Designing a minibinder for a Thoeris anti-defense 2-like protein

The surface this binder covers is a hydrophobic patch, formed largely by short helices and a loop and rimmed by charged side chains. It belongs to a Thoeris anti-defense 2-like domain-containing protein from Eubacteriales.

Target sequence: MGMNFREALKEMKAGNKVKLPNWSGFWAWENGEIIMHTKEGDVMRLLDTQRPEYTFDNIASNEFMIANAENTQILGGKARMSFGDALKLVKRGMGMRLPNWKPDVVIRAQFPDENSKMTAPYLYVESRFGRVPWKETMIELFSEEWEVVD

Starting binder, 68 residues: LELLEEFAEQTKDEVIAIIIRIFLRFARRYIAKRANGNDDDDDEDDDERRFFRVLYQFIRLMKYFLNQ

Predicted structure:
Amino acid sequence: MGMNFREALKEMKAGNKVKLPNWSGFWAWENGEIIMHTKEGDVMRLLDTQRPEYTFDNIASNEFMIANAENTQILGGKARMSFGDALKLVKRGMGMRLPNWKPDVVIRAQFPDENSKMTAPYLYVESRFGRVPWKETMIELFSEEWEVVD
Amino acid sequence: LELLEEFAEQTKDEVIAIIIRIFLRFARRYIAKRANGNDDDDDEDDDERRFFRVLYQFIRLMKYFLNQ
């Protein structure tokens, strides 16, 4: 059913990502070497493994498969979170949106200039039609399906 | 260890080269730790068991991929 490591290396060099069935992350060929991408967001070289026991167990596997958005958590859906958690990231300069909105619709924060006025920060909707102050609903505030975007 | 590194550089089999380089990086760390003396006697037997476990895995992988 799956591939061995030699076959997986060929797929990585062809531009694909590979994983074992129980991984949330993947391996990929980047800059002439295998790079590990973990579920925690770590990006590290395979050669730099501190746990060769696990690395060699993984290399011995015959169950490698192509990693894609449907079978790999970190490639799949964007992390879904509560409004409160998303808002924390928006305050750091990111955007947030719900999945059923048109792709160009994003909520962002406007912060006042410290040199000018004591104007409070506010949230606005950014879209292809420009920017307008956000008018929230209780359904949106209680949603746990918020995605953050750059 | 220099002979093994030279083999990894000369081989055309990238799988073999990757396996050798992973083992060499581990083996060099192990040798460097032992060269710093026996300041940590409790770890010395565990380090040795770990080294031979990794060596065994390395040999099995080499046998498997060289026979392909």
């Amino acid at each position: 059913m799956g591939m061995n490591f030699r076959e997986a290396l060929k797929e990585m060099k062809a531009g694909n990502k590979v994983k074992l069935p129980n991984w949330s992350g993947f391996w990929a060929w980047e800059n002439g070497e295998i790079i590990m991408h973990t579920k925690e967001g770590d990006v590290m070289r395979l050669l730099d493994t501190q746990r060769p026991e696990y690395t060699f167990d993984n290399i011995a596997s015959n169950e490698f498969m192509i990693a894609n958005a449907e079978n790999t958590q970190i490639l799949g859906g964007k992390a879904r979170m509560s409004f409160g958690d998303a808002l924390k990231l928006v305050k750091r300069g990111m955007g947030m949106r719900l999945p059923n909105w048109k792709p160009d619709v994003v909520i962002r924060a406007q912060f006042p200039d410290e040199n000018s006025k004591m104007t409070a920060p506010y949230l606005y909707v950014e879209s292809r039609f420009g920017r307008v102050p956000w008018k929230e609903t209780m359904i949106e505030l209680f949603s746990e399906e918020w995605e953050v975007v750059d | 260890l220099e002979l093994l590194e030279e083999f990894a550089e000369q081989t055309k089999d990238e799988v073999i080269a990757i396996i050798i380089r992973i083992f060499l990086r581990f083996a060099r760390r192990y040798i460097a730790k032992r060269a710093n003396g026996n300041d940590d006697d409790d770890d010395e037997d565990d380090d040795e068991r770990r080294f031979f476990r990794v060596l065994y895995q390395f040999i099995r992988l080499m046998k498997y991929f060289l026979n392909q």

The binder's second and third helices lie across target Phe5, Leu47, Pro52, Phe56 and Ile59. All structures and binding outcomes here are model predictions, and experiments might show otherwise. Each variant is made from, and compared with, the parent sequence, meaning the best design so far. Substituted residues always belong to the binder.

1. Q: Phe65, in the third helix, rests against target Phe5 and Arg6 and makes a backbone hydrogen bond to Arg6. What does Phe65Tyr do?

A: Predicted binding is stronger, and this variant becomes the parent sequence. Tyrosine keeps those contacts and adds a hydrogen bond to the backbone of target Phe5, probably through its hydroxyl, which may explain the gain.

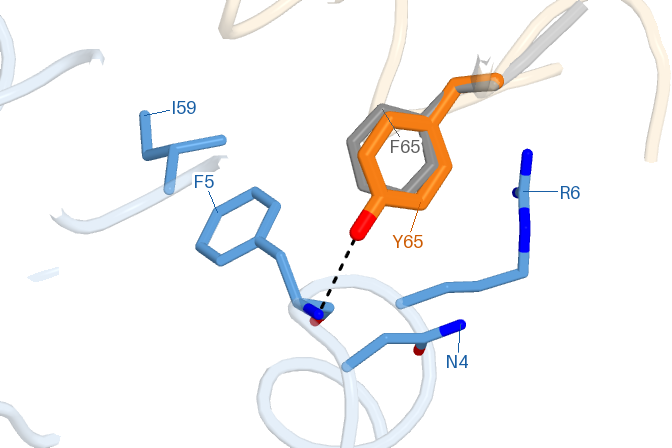
Phe65Tyr beside target Asn4, Phe5, Arg6 and Ile59, with the old side chain gray, the new one orange and target residues blue. Throughout, dashed lines are the polar contacts of just the one model drawn; the text follows the consensus of the predictions, so the two can differ.

2. Q: Lys12, in the loop before the second helix, has no steady target contact. How does Lys12Pro fare?

A: Predicted affinity is about the same, so the parent sequence stays. Proline makes no lasting contact either.

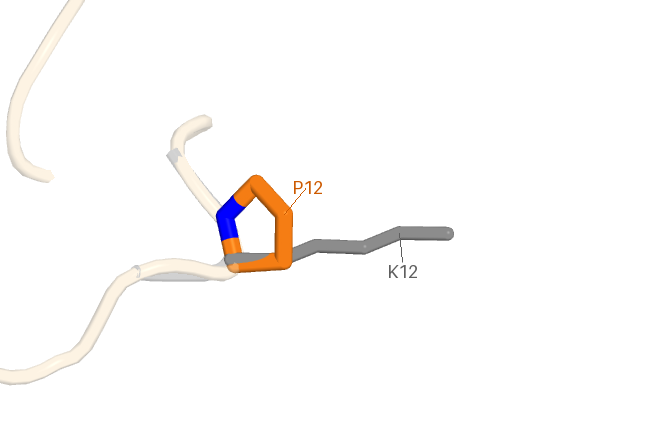
Lys12Pro, with no target residue nearby.

3. Q: Arg29 and Tyr65 hydrogen-bond to the target backbone at Thr49 and Phe5 respectively, while Leu3 and Leu55 lie off the interface. What follows from Leu3Gly, Arg29Gly, Leu55Arg and Tyr65Phe?

A: Predicted affinity increases, and all four are carried forward. Both hydrogen bonds disappear, binder Arg53 gains a salt bridge to target Glu53, and binder Arg25 shifts its packing from target Leu47 to Asp48. The substituted residues gain no contacts, so the benefit may be indirect and cannot be assigned to any one.

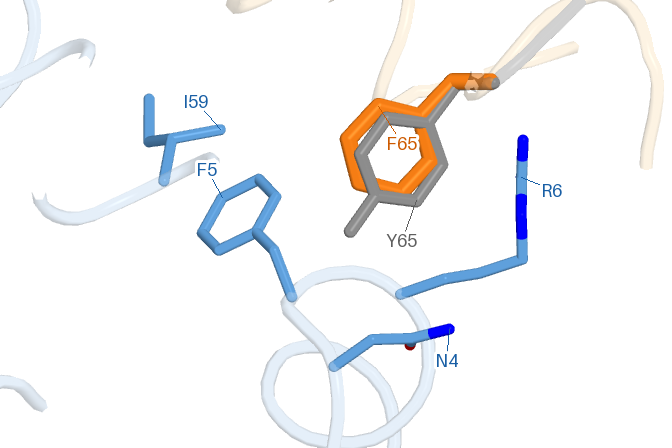
Tyr65Phe beside target Asn4, Phe5, Arg6 and Ile59.

4. Q: Asp13 pairs with target Arg6 and Arg50 with target Glu53, while Val54 and Leu61 flank target Phe56. What about Asp13Thr, Arg50Met, Val54Phe and Leu61Tyr?

A: Predicted binding is much weaker, and the binder cannot be placed reliably. Removing charged partners while crowding target Phe56 is a plausible cause.

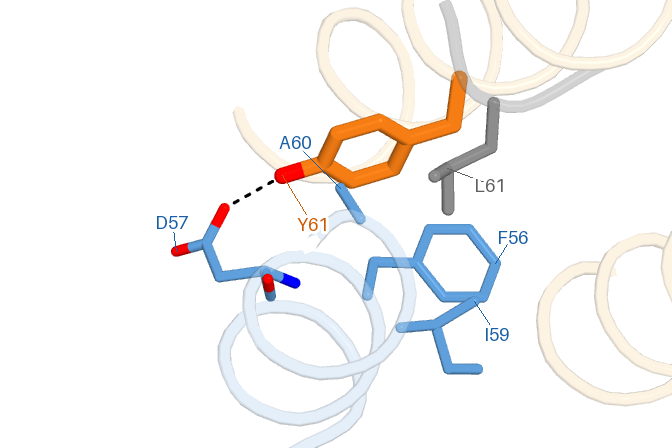
Leu61Tyr near target Phe56, Asp57, Ile59 and Ala60.

5. Q: Arg25, in the second helix, lies against target Asp48 and forms a salt bridge with it. What does Arg25Tyr change?

A: The modelled interaction holds level, and the substitution is not kept. Tyrosine still meets target Asp48 and hydrogen-bonds to target Gln50, perhaps offsetting the lost charge pair.

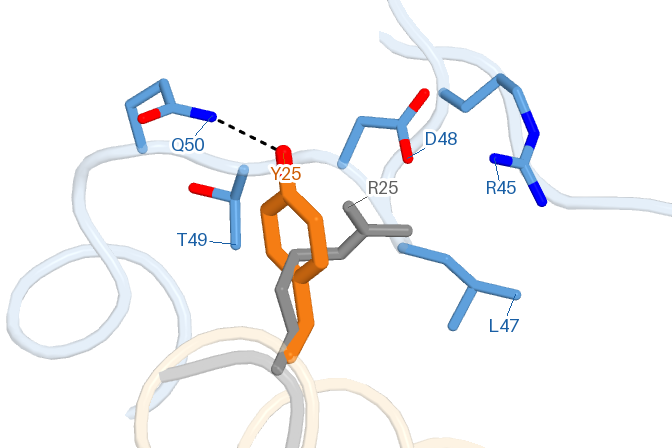
Arg25Tyr near target Leu47, Asp48 and Gln50.

6. Q: Phe23 touches target Phe56, Arg53 pairs with target Glu53, Gln57 hydrogen-bonds to target Asp57 and the Glu53 backbone, and Gln68 bonds to target Arg6. How do Phe23Arg, Arg53Gln, Gln57Arg and Gln68Val fare?

A: This variant is predicted to bind more weakly. Arg57 trades its hydrogen bonds for a salt bridge to target Asp57, Arg23 only grazes target Phe56, and Gln53 and Val68 disengage. The new charge pair apparently cannot cover the losses.

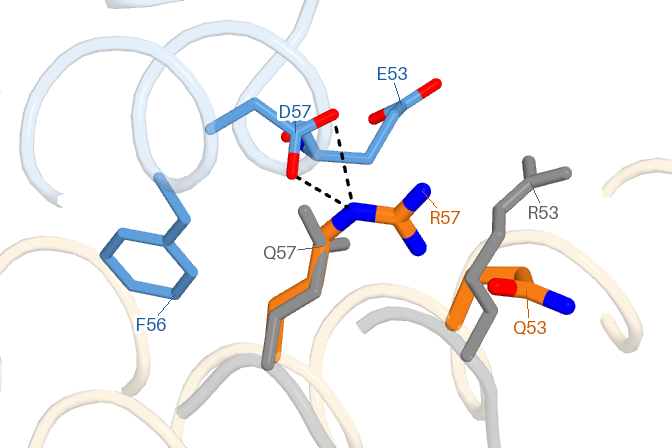
Gln57Arg and Arg53Gln beside target Glu53, Phe56 and Asp57.

7. Q: Asp45, early in the third helix, lies off the interface. What comes of Asp45Glu?

A: Predicted binding is essentially unchanged, and the parent sequence stands. Glu45 also stays clear. Binder Arg53 loses its salt bridge to target Glu53, suggesting that this pair contributes little.

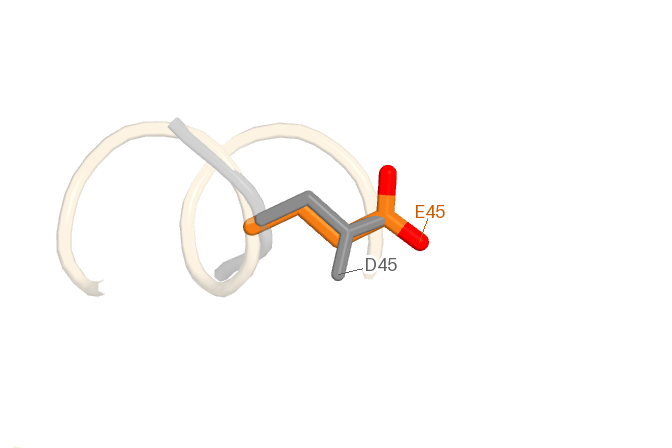
Asp45Glu, with no target residue in range.

8. Q: Arg21 brushes target Leu47, Arg25 pairs with target Asp48, and Val54 and Phe58 press on target Phe56. What happens with Arg21Ala, Arg25Asn, Val54Arg and Phe58His?

A: Predicted affinity decreases sharply, with no dependable bound arrangement. Charged or polar groups probably make poor neighbours for the target Phe56 ring, though no substitution is tested alone.

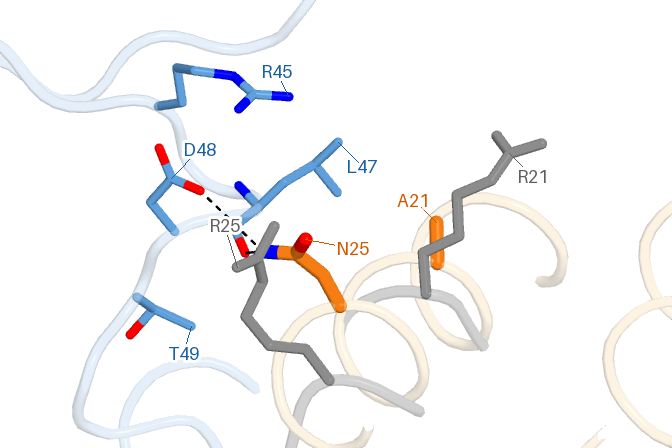
Arg25Asn and Arg21Ala near target Arg45, Leu47, Asp48 and Thr49.

9. Q: Val15 sits against target Phe5 and Arg6, while Gln57, Tyr64 and Gln68 hydrogen-bond to target Asp57, Asn4 and Arg6 respectively. What do Val15Phe, Gln57Glu, Tyr64Leu and Gln68Leu do?

A: The modelled interaction gets far weaker. Those hydrogen bonds vanish, and Glu57 faces the like charge of target Asp57. Phe15 retains valine's contacts, but binder Phe65 loses target Phe5 and Arg6, possibly displaced by the added bulk.

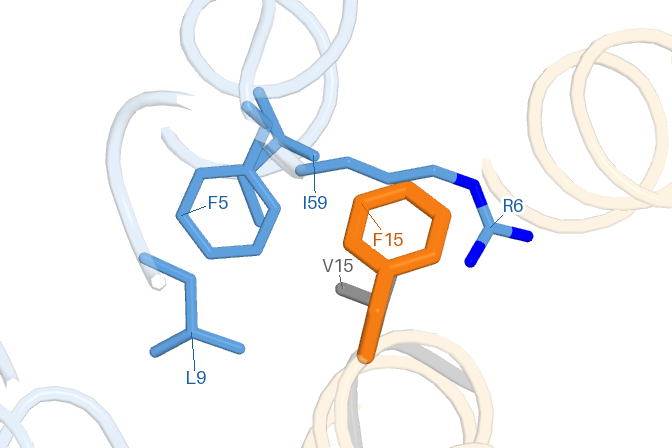
Val15Phe among target Phe5, Arg6, Leu9 and Ile59.

10. Q: Glu48, in the third helix, has no regular target partner. What is the effect of Glu48Arg?

A: Predicted affinity hardly moves, and glutamate stays. Arginine finds no partner either, which likely makes the charge reversal harmless.

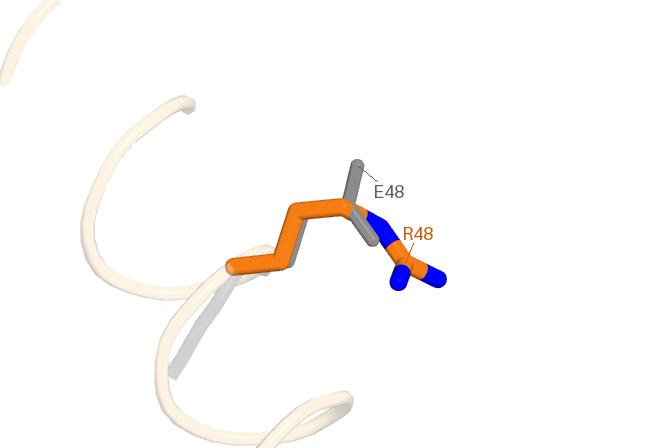
Glu48Arg, with no target residue close by.

11. Q: Ile18 lightly touches target Phe5, Leu9, Ile34, Leu46 and Leu47. Val54 and Phe58 meet target Phe56, and Gln68 bonds to target Arg6. What about Ile18Trp, Val54Lys, Phe58Glu and Gln68Ser?

A: The variant is predicted to bind far more weakly, and its position on the target becomes uncertain. Burying charges beside target Phe56 is probably costly, and tryptophan may not fit.

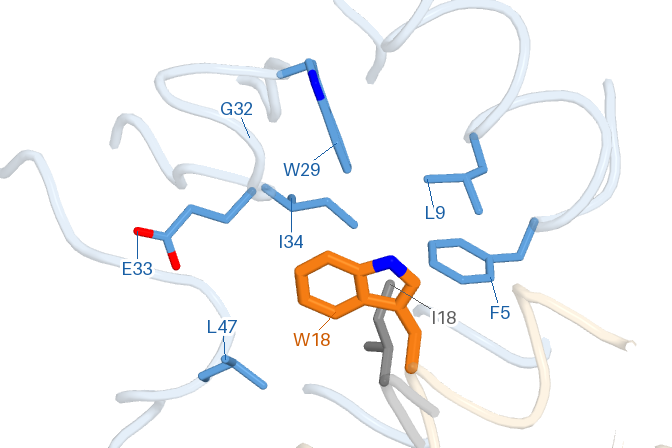
Ile18Trp among target Phe5, Leu9, Trp29, Ile34 and Leu47.

12. Q: Asp13, Val15 and Gln68 all contact target Arg6, while Ile22 nestles against target Leu46, Leu47 and Phe56. How do Asp13Thr, Val15Glu, Ile22Tyr and Gln68Glu fare?

A: Predicted binding is much weaker. Thr13 loses its salt bridge to target Arg6, though both glutamates gain one. Tyr22 leaves target Leu46 and hydrogen-bonds to target Thr49 and Thr55. The new bonds may not repay the cost of burying polar groups on a hydrophobic surface.

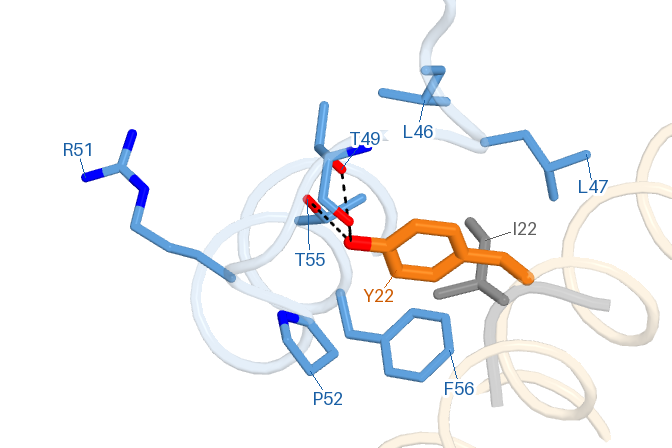
Ile22Tyr near target Leu46, Leu47, Thr49, Thr55 and Phe56.

13. Q: Asp40, in the acidic loop before the third helix, makes no steady target contact. What does Asp40Ser do?

A: The modelled interaction is about as strong, so the parent sequence remains. Serine is likewise unengaged.

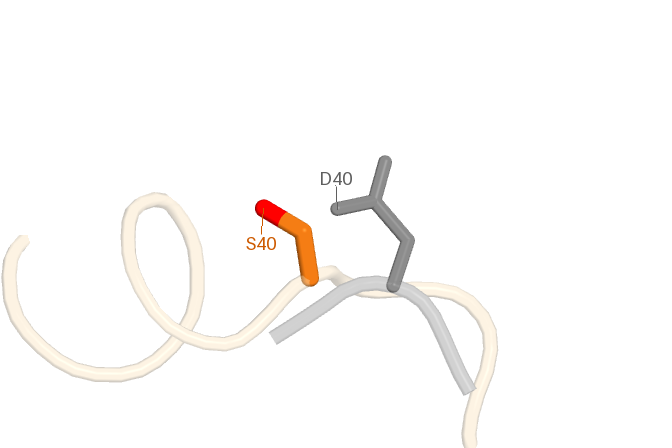
Asp40Ser, with no neighbouring target residue.

14. Q: Asn67 ends the third helix without a stable target contact. What follows from Asn67Ser?

A: Predicted binding is similar, and asparagine is retained. Serine also stays out of the interface.

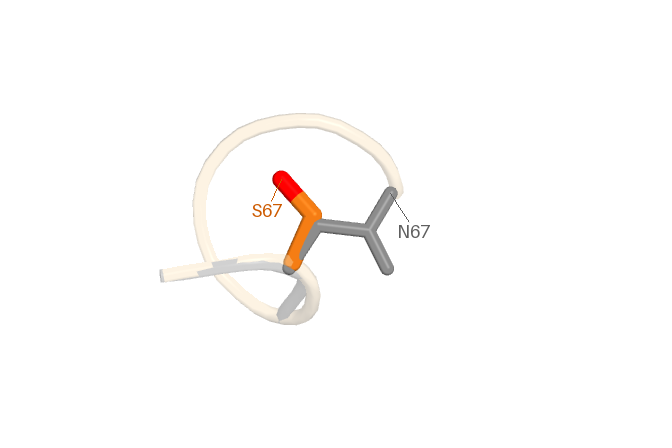
Asn67Ser, with no target residue near enough to draw.

15. Q: Asp39, Asp40 and Asp46 lie off the interface, while Arg53 pairs with target Glu53. What happens with Asp39Glu, Asp40Ser, Asp46Ala and Arg53Thr?

A: Predicted affinity stays about level, and none is adopted. No new side chain engages the target, again suggesting that the binder's Arg53 salt bridge is dispensable.

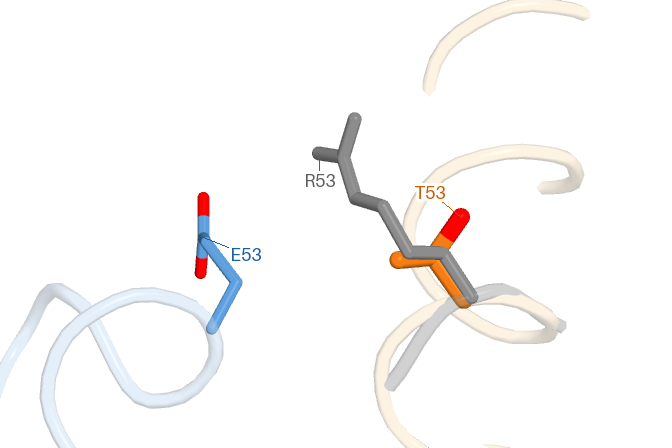
Arg53Thr beside target Glu53.

16. Q: Phe23 and Phe58 lean on target Phe56, Arg25 pairs with target Asp48, and Phe65 covers target Phe5 and Arg6. What do Phe23Asn, Arg25Phe, Phe58Gln and Phe65Met change?

A: The modelled interaction gets weaker. Gln58 still reaches target Phe56, but Asn23 scarcely does, and binder Val54 loses it. Phe25 touches target Asp48 without a salt bridge, and Met65 shifts its packing to target Ile59. Thinner hydrophobic cover of the target's rings is a likely contributor.

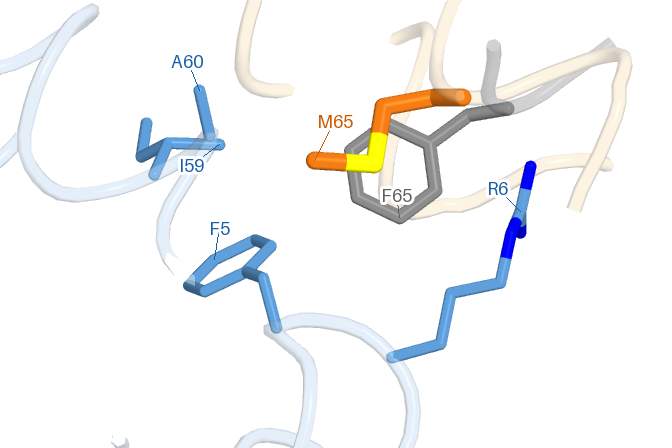
Phe65Met near target Phe5, Arg6, Ile59 and Ala60.

17. Q: Ile22, in the second helix, contacts target Leu46, Leu47 and Phe56. What does Ile22Phe do?

A: Predicted affinity decreases greatly. The ring reaches target Thr49, Pro52 and Thr55 but leaves Leu46. Binder Ile19 comes off target Phe56, and binder Arg50 loses its hydrogen bond to the target Gln50 backbone. The site seems too tight for an aromatic ring, consistent with the variant containing Ile22Tyr.

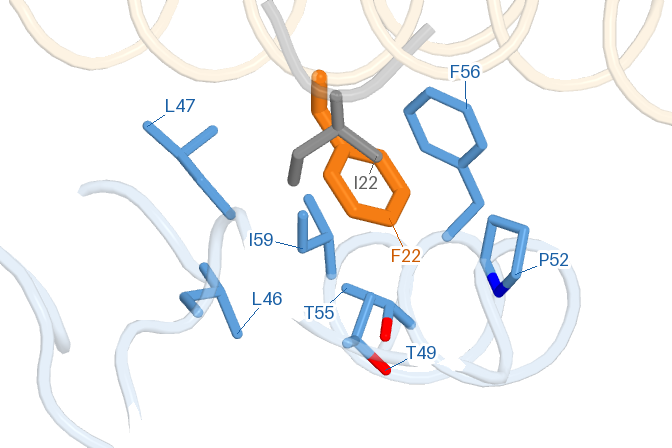
Ile22Phe among target Leu46, Leu47, Pro52, Thr55 and Phe56.

18. Q: Glu14 pairs with target Lys13 and Arg50 with target Glu53. Ile19 meets target Phe56 and Ile59, and Arg21 skims target Leu47. What about Glu14Ser, Ile19Phe, Arg21Leu and Arg50Gln?

A: This variant is predicted to bind much more weakly. Both salt bridges go, although Ser14 hydrogen-bonds to target Lys13 and Leu21 settles against target Leu47. Phe19 exchanges target Phe56 for Phe5. Lost charge pairing and altered central packing may both matter.

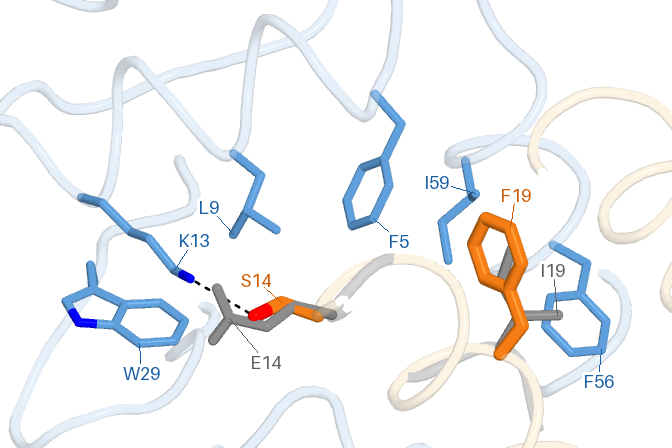
Ile19Phe and Glu14Ser near target Phe5, Lys13, Phe56 and Ile59.

19. Q: Asp13 pairs with target Arg6, Val15 touches target Phe5 and Arg6, Gln57 hydrogen-bonds to target Glu53 and Asp57, and Phe58 meets target Phe56. How do Asp13Glu, Val15Trp, Gln57Met and Phe58Met fare?

A: Predicted binding is weaker. Trp15 and both methionines preserve their predecessors' packing, but Glu13 hardly reaches target Arg6, Met57 lacks the hydrogen bonds, and binder Phe23 loses target Phe56. Any of these losses could contribute.

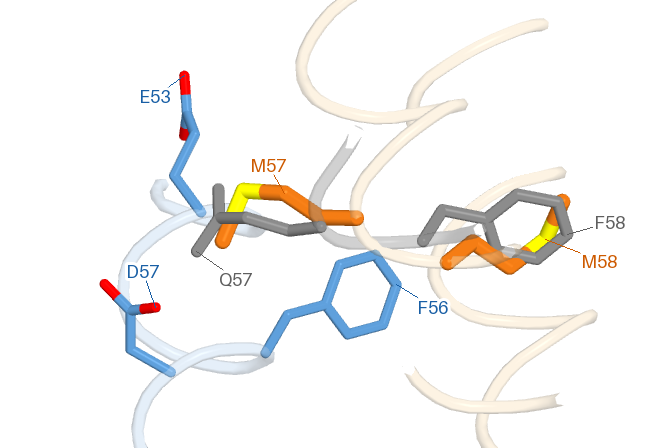
Gln57Met and Phe58Met beside target Glu53, Phe56 and Asp57.

The best design overall is variant 3, which has a confidently modelled interface and is predicted to bind more tightly than the start. It carries Leu3Gly, Arg29Gly and Leu55Arg, with position 65 back to phenylalanine.

Final sequence: LEGLEEFAEQTKDEVIAIIIRIFLRFARGYIAKRANGNDDDDDEDDDERRFFRVRYQFIRLMKYFLNQ

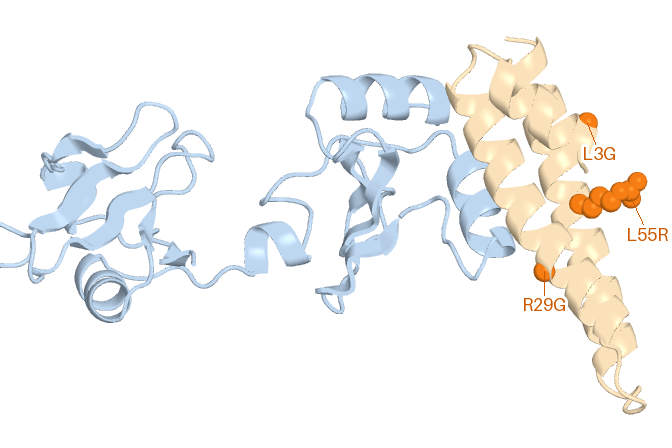
The final complex, with the target pale blue, the binder pale orange and side chains that differ from the start as orange spheres.

The predictions favor a closely fitted hydrophobic face around target Phe56, supplied by binder Ile19, Ile22, Phe23, Val54, Phe58 and Leu61. Beside target Phe5 and Arg6, they favor a compact binder Val15 and an aromatic residue at 65, where tyrosine does better in the only isolated comparison. At the rim, the best design has binder Asp13, Glu14 and Arg50 opposite target Arg6, Lys13 and Glu53, with hydrogen bonds from binder Gln57, Tyr64 and Gln68. Binder position 25 accepts arginine or tyrosine, and Arg53 appears optional.

The clearest thing to avoid is an aromatic ring at binder position 22. Grouped substitutions also argue, less decisively, against charged or polar residues at binder positions 23, 54 and 58, extra bulk at 15 and 19, and a negative charge facing target Asp57.